The target, a sigma factor-like helix-turn-helix DNA-binding protein from Micromonospora violae: MDQNLRVLRPDDTTELHVALLQALATLPVRDQAIVVLRHWEDQSVEAVASTLDISVSVVKMQNARALTKLRTLLGQDFVRI

The starting binder, a nanobody: QVQLVETGGGLVQAGGSLRLSCATSGFTIDFYILGWYRQAPGKERELVASISPGGSTKYADSVKGRFTISRDNAKNTISLEMNSLKPDDTAVYYCNIRNPFDPGNSNWGQGTQVTVSS

Backbone model:
Amino acid sequence: MDQNLRVLRPDDTTELHVALLQALATLPVRDQAIVVLRHWEDQSVEAVASTLDISVSVVKMQNARALTKLRTLLGQDFVRI
Amino acid sequence: QVQLVETGGGLVQAGGSLRLSCATSGFTIDFYILGWYRQAPGKERELVASISPGGSTKYADSVKGRFTISRDNAKNTISLEMNSLKPDDTAVYYCNIRNPFDPGNSNWGQGTQVTVSS
């Protein structure tokens, strides 16, 4: 297999997963809910908006803000797990 | 060292069943979106089923009710139970893993052939 992802050892992955969970916990509660529903549950922006009773534009804006914060906290390796 | 290895393909008669398995190594699958894709000759690779880190599933319309995707994080495996197989399901099936926070960042297995005869 040609490696399109950076090769990670199991213990490297475990530390990144813990750091991800810790970083998620620092976000505002709605941002956490949005990130979890969008990316952990793989729900559409529309489904998340309906579930949280907020607009699609708010979901998009707060999702982008949350991802920016997570990248700041976790660095470049966040996107390469 | 990231490896995805598909097994369980083969020749089966229409109406039959197969179970595909994808063994992963070099990483833990817990926080990834996992999927099965297929490609028939002369056609584009298409999503068959995916499962999110939280356990939410998506299926192609053509396989809903017949196929079931599952993950076993402890065993680092992804499975696809295929029932009521049709000749149109004939394809090479690929296991896929992708970063839920960067969908373009993904890895693929080498594929396993599934052939469904009339």

The site was mostly helical. It combined the target's nonpolar L16, L20, V35, W40, L67, L70, F78 and V79 with the more polar T13, H17, H39, R71 and R80, while E41, D42 and I81 lay in loops. Numbering runs sequentially along each chain, not by an antibody scheme, and substitutions always belong to the binder. All structures and binding effects here were computed, not measured, and may be mistaken.

## Mutant 1: F101L

Against the starting design, the first running best, the predicted outcome for F101L was a loss. This CDR3 substitution traded an aromatic ring for a smaller, branched side chain. Neither design could be placed reliably on the target, so no contact explained the drop.

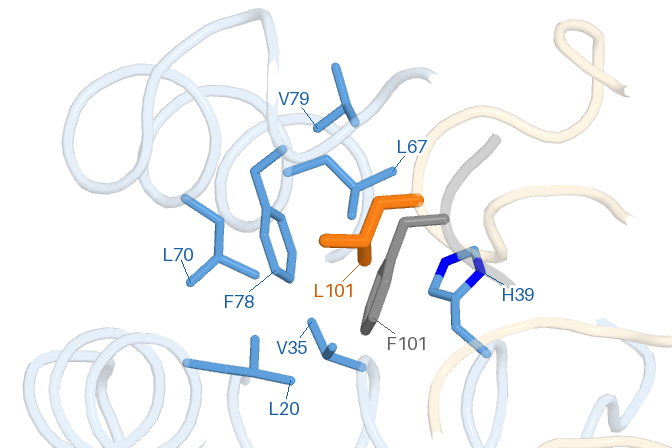
F101L near target L20, V35, H39 and F78, with the old side chain gray, the new one orange and target residues blue. The close-ups each come from a single predicted structure, whose polar contacts are dashed; the text counts only contacts that most of the models share.

## Mutant 2: S52G

Calculations indicated that S52G disfavored complex formation. Glycine removed a hydroxyl from CDR2 and allowed more backbone freedom, but without a dependable pose, neither effect could be blamed.

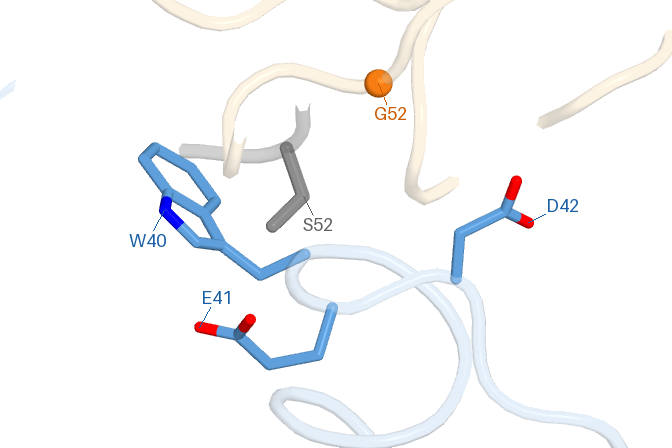
S52G with target W40, E41 and D42.

## Mutant 3: F31K and S52N

F31K with S52N brought a predicted loss of affinity. A positive charge replaced a ring in CDR1, and an amide replaced the CDR2 hydroxyl. The pose remained uncertain, and the two effects could not be separated.

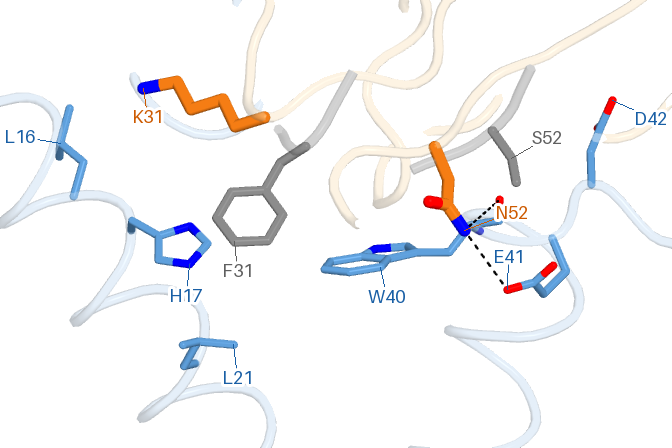
F31K and S52N with target L16, H17, W40 and D42.

## Mutant 4: G55R and N99W

Grafting on G55R and N99W left the modelled grip about unchanged. The added bulk in CDR2 and CDR3 produced no trustworthy pose, and the starting design remained the running best.

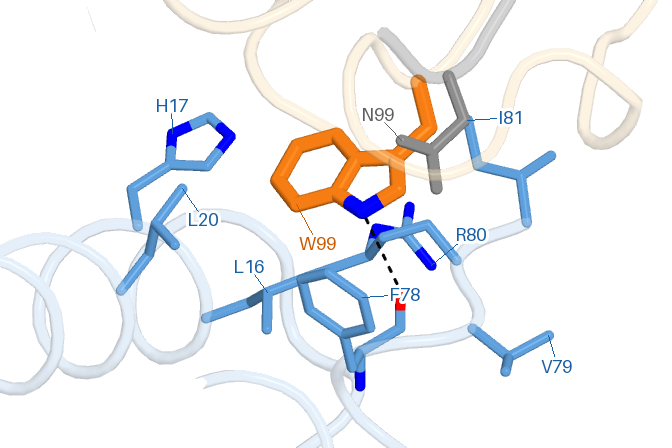
N99W with target L20, F78, V79 and I81.

## Mutant 5: T28Y and G54N

When T28Y and G54N went in, predicted affinity fell. They added a ring to CDR1 and replaced a flexible CDR2 glycine, but the binder's position was again too uncertain to suggest a cause.

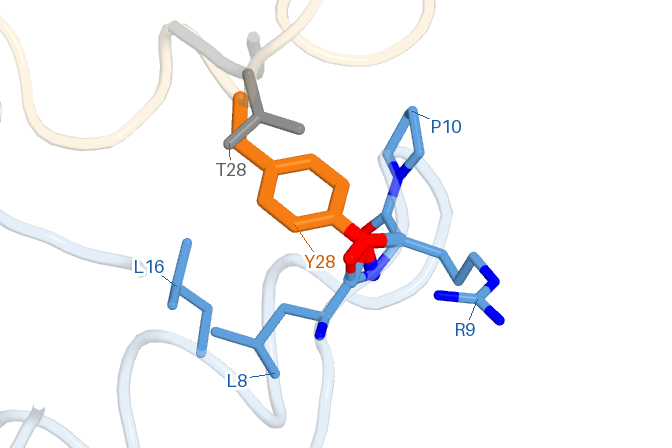
T28Y with target L8, R9, P10 and L16, the old binder laid onto the new pose.

## Mutant 6: Y32N and I33H

In the models, Y32N with I33H appeared to boost binding, and this mutant became the running best. A credible pose emerged for the first time. In CDR1, the new H33 hydrogen-bonded to the backbone of target H39 and lay against target D42, while N32 only grazed target I81.

Unlike isoleucine, histidine can hydrogen-bond through its side chain, which may have suited this polar patch. Removing the bulky tyrosine could also have helped, since neither substitution was tested alone.

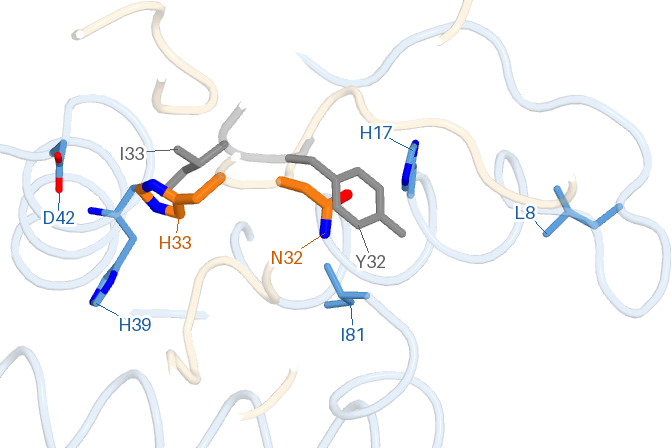
Y32N and I33H with target H39, D42 and I81.

## Mutant 7: T28Q

Compared with the running best, the computed outcome for T28Q was a gain, and it was kept. In CDR1, threonine had simply rested against target T13. Glutamine hydrogen-bonded to T13 through both backbone and side chain, and also reached the backbone of target T14. Its longer reach and terminal amide probably helped in this pose.

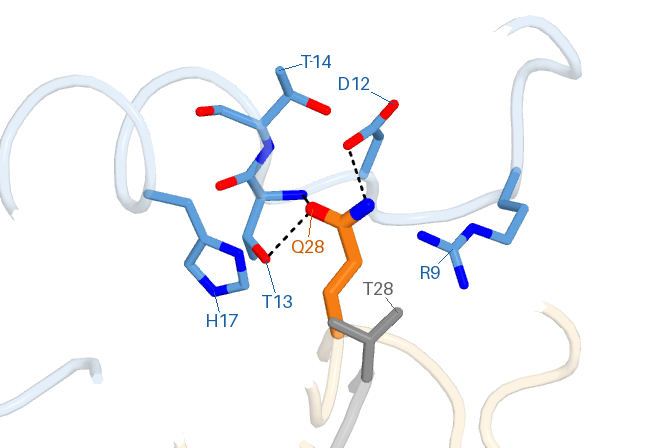
T28Q with target T13, T14 and H17.

## Mutant 8: F31Y and F101M

Calculations indicated that F31Y with F101M strongly disfavored the complex. Binder F31 had packed against target H17, L20, L21 and W40, while F101 had nestled among target L20, V35, H39, L67, L70, F78 and I81. With both of these largely hydrophobic anchors altered, the pose was no longer reliable.

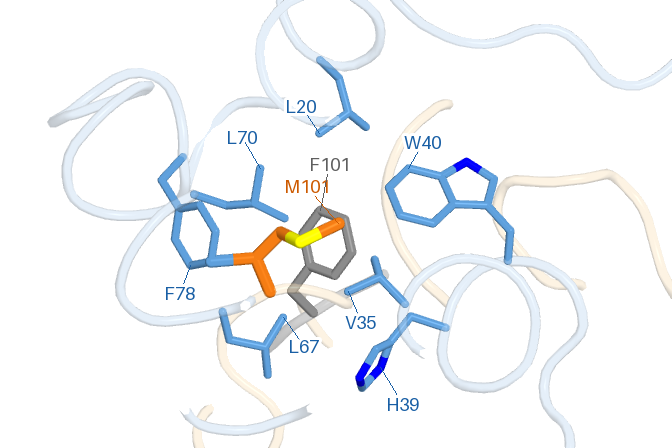
F101M with target L20, V35, L67, L70 and F78.

## Mutant 9: F31Y

F31Y alone gave a large predicted loss of affinity, and the pose again became uncertain. One added hydroxyl was therefore enough, leaving the effect of F101M unknown. The space beside target L20, L21 and W40 may have been too tight or too nonpolar for it.

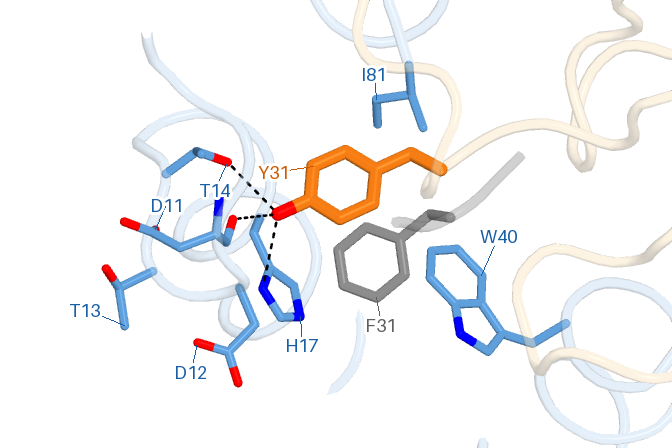
F31Y with target T13, H17, W40 and I81.

## Mutant 10: G26Q and N99R

Adding G26Q and N99R greatly loosened the modelled grip. Position 26 in CDR1 hardly met the target either way. Binder N99 had hydrogen-bonded to the backbone of target F78, whereas the longer arginine bonded to the backbone of R80 and I81 and leaned on I81.

Binder S56 gained a hydrogen bond to target E41, but F101 lost touch with target L70, and N105 lost its bond to the backbone of target V79. The new bonds may have come at the price of a poorly seated CDR3, though G26Q could have contributed.

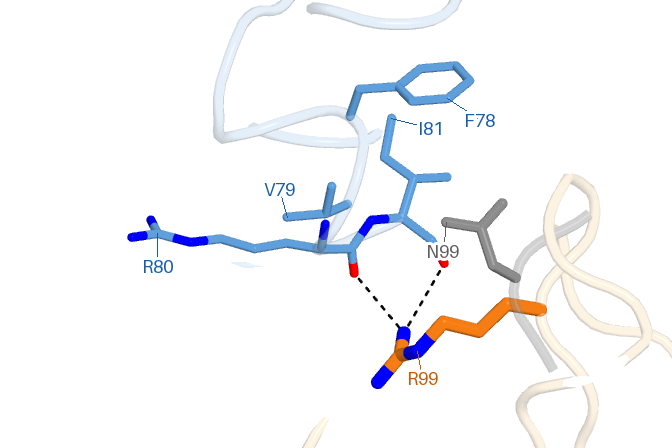
N99R with target F78, V79, R80 and I81.

## Mutant 11: F31L and N99Q

With F31L and N99Q in the binder, predicted affinity fell sharply. Leucine still touched target H17 and W40 but no longer reached L20 or L21. Glutamine packed against target I81 without keeping the bond to the F78 backbone.

Elsewhere, binder Q28 and G54 lost bonds to the backbone of target T14 and W40, respectively. New contacts, including a salt bridge from binder R98 to target D42, apparently could not compensate. Either substitution might have been responsible.

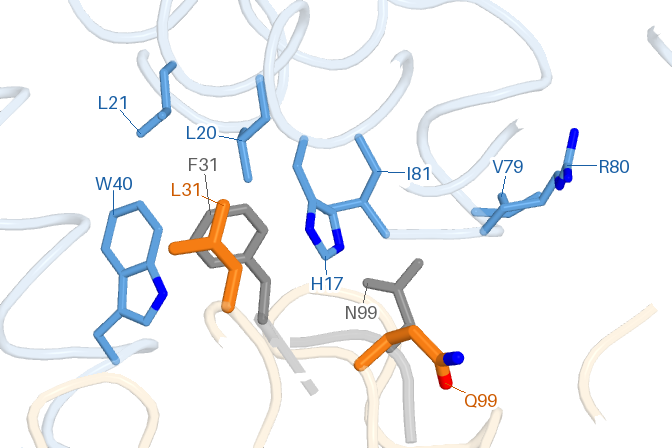
F31L and N99Q with target H17, L20, W40 and I81.

## Mutant 12: F31M and N32G

F31M with N32G appeared to boost computed binding, and both joined the running best. Methionine kept the ring's contacts with target H17, L20 and W40, gave up L21, and added L16 and I81. Glycine made no lasting contact where asparagine had brushed I81.

Binder K58 gained a hydrogen bond to the backbone of target D42, P100 settled against target H39, and D102 formed a salt bridge with target R71. Meanwhile, Q28 lost hydrogen bonds to target T13 and T14. Flexible, unbranched methionine may have molded to the nonpolar surface, or glycine may have let CDR1 settle differently; no mutant separated the two.

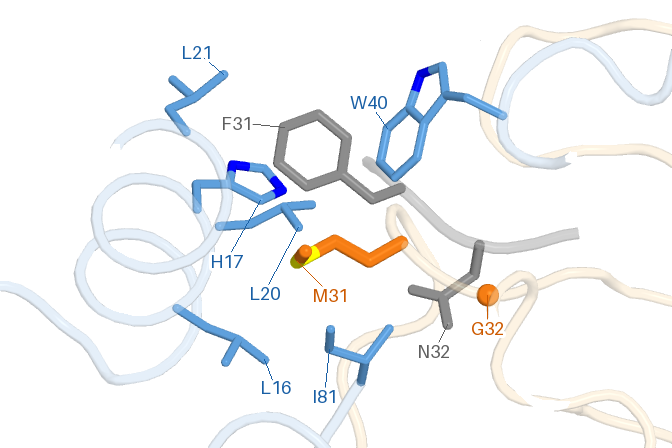
F31M and N32G with target L16, H17, L20, W40 and I81.

## Mutant 13: M31Y and P100I

The predicted outcome for M31Y with P100I was a heavy loss. Tyrosine hydrogen-bonded to target H17 but lost L16. In CDR3, isoleucine kept proline's packing and backbone hydrogen bond with target H39 and added contacts with W40 and I81.

Binder H33 regained its bond to the target H39 backbone, but K58 and N99 lost theirs to D42 and F78, and D102 came off F78. Extra local contacts seemed to be outweighed by disturbance elsewhere.

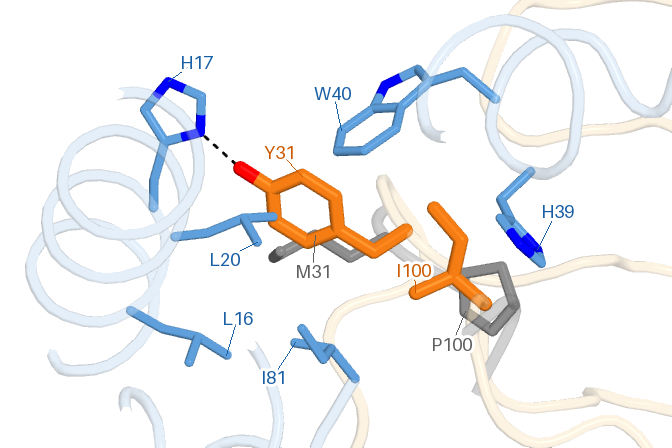
M31Y and P100I with target L16, H17, H39 and W40.

## Mutant 14: P100I

Calculations indicated that P100I alone strongly disfavored the complex, leaving no dependable pose. Proline had sat against target H39, and its ring restricts the backbone. It may thus have held CDR3 in shape and aimed the neighboring F101 into its pocket.

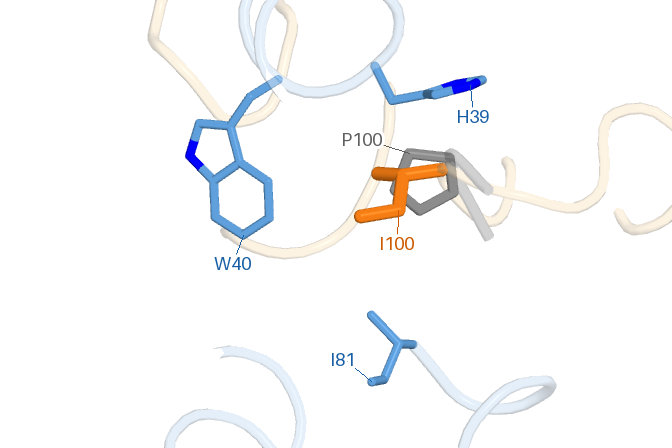
P100I with target H39, W40 and I81.

## Mutant 15: Q28T

The reversion Q28T gave essentially no change in predicted affinity, so Q28 stayed. By now glutamine merely packed against target T13, which threonine also did while touching target L8. Glutamine's earlier advantage had apparently faded along with its hydrogen bonds: a substitution's value can depend on its neighbors.

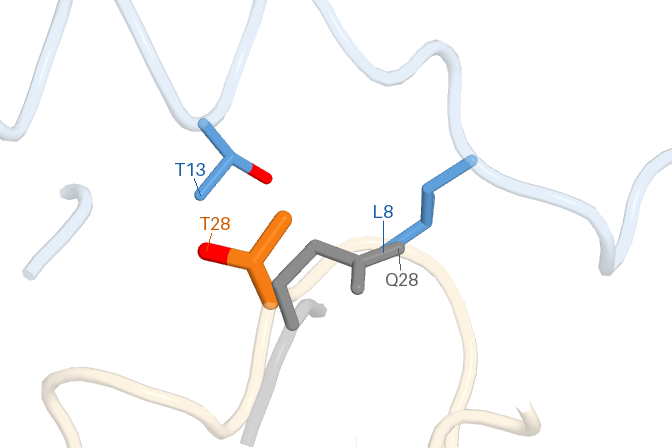
Q28T with target L8 and T13.

## Mutant 16: Q28T and M31Y

Grafting Q28T and M31Y onto the running best markedly loosened its modelled grip. Position 28 still touched target T13, but tyrosine retained only target H17 and W40, losing L16, L20 and I81. Since Q28T alone had been neutral, tyrosine was the likelier cause.

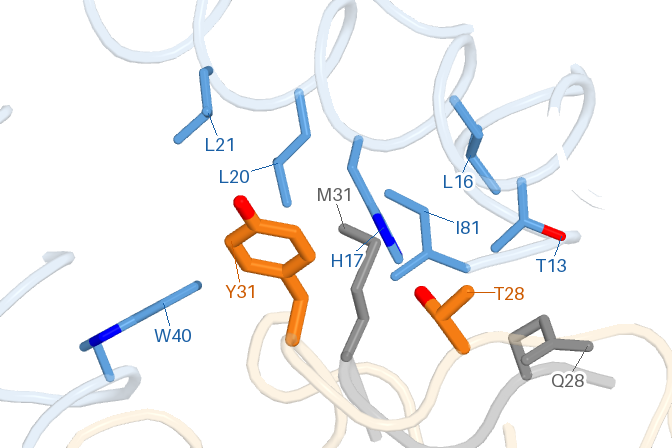
Q28T and M31Y with target T13, L16, H17, L20 and W40.

## Mutant 17: M31Y

When M31Y went in alone, predicted affinity dropped steeply. Contacts with target L16, L20 and I81 were lost again. Tyrosine had now fared badly in place of both phenylalanine and methionine, suggesting that a rigid ring with a polar tip fitted this spot poorly.

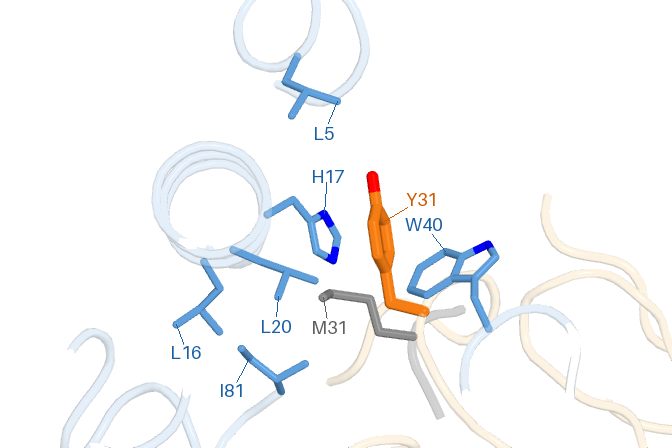
M31Y with target L16, H17, L20, W40 and I81.

## Mutant 18: D30F

In the models, D30F appeared to compromise binding severely. This CDR1 aspartate had hydrogen-bonded to target H17, whereas phenylalanine could only pack against T13 and H17. Binder F101 also lost target W40 and L70, and the salt bridge from D102 to target R71 broke. The bulky ring may have shifted the whole binder.

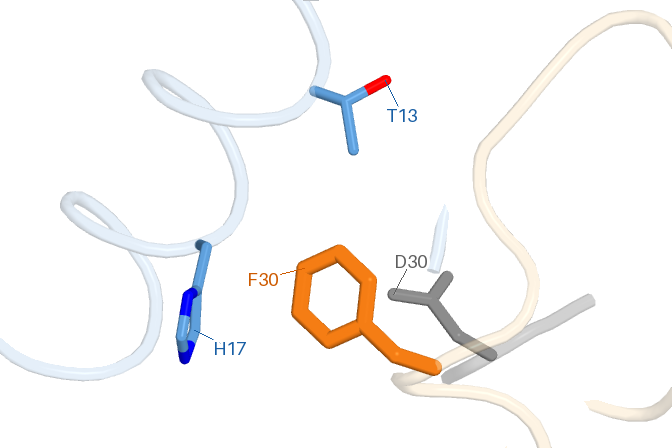
D30F with target T13 and H17.

## The resulting design

Mutant 12 was the best overall. It differed from the start by T28Q, F31M, Y32G and I33H, all in CDR1, and was predicted to bind far better, with a confidently modelled interface.

Its sequence: QVQLVETGGGLVQAGGSLRLSCATSGFQIDMGHLGWYRQAPGKERELVASISPGGSTKYADSVKGRFTISRDNAKNTISLEMNSLKPDDTAVYYCNIRNPFDPGNSNWGQGTQVTVSS

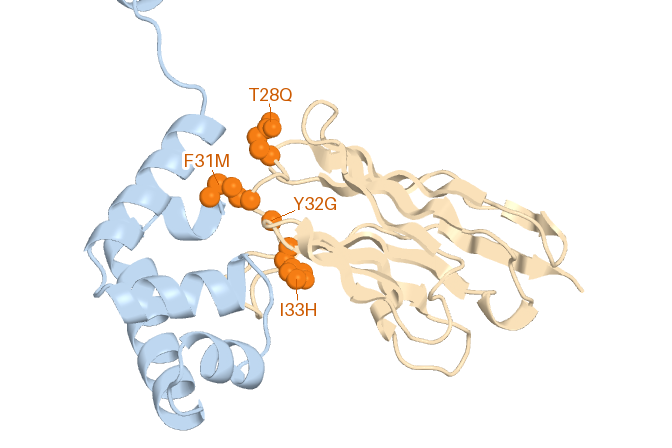
The whole final complex, target pale blue and binder pale orange, with side chains that differ from the start as orange spheres.

## What this target wanted

The predictions favored two hydrophobic anchors. Binder F101 filled the pocket formed by target L20, V35, H39, W40, L67, L70 and F78, likely helped by a rigid P100. Position 31 needed a nonpolar side chain against the patch around target H17, L20 and W40, and did best as methionine paired with G32.

Around these anchors, the models favored short polar side chains: binder D30 bonding to target H17, and N99 to the backbone of target F78. Binder H33 lay against target D42, S52 and G54 bonded to the target W40 backbone, and K58 and D102 paired with the opposite charges of target D42 and R71. Position 28 finally accepted either glutamine or threonine.

The clearest things to avoid were tyrosine at 31, isoleucine at 100 and phenylalanine at 30. Longer side chains at 99 and leucine at 31 were also suspect, though tested only alongside other substitutions. Throughout, the predictions gave little reward for a new contact when established ones were disturbed.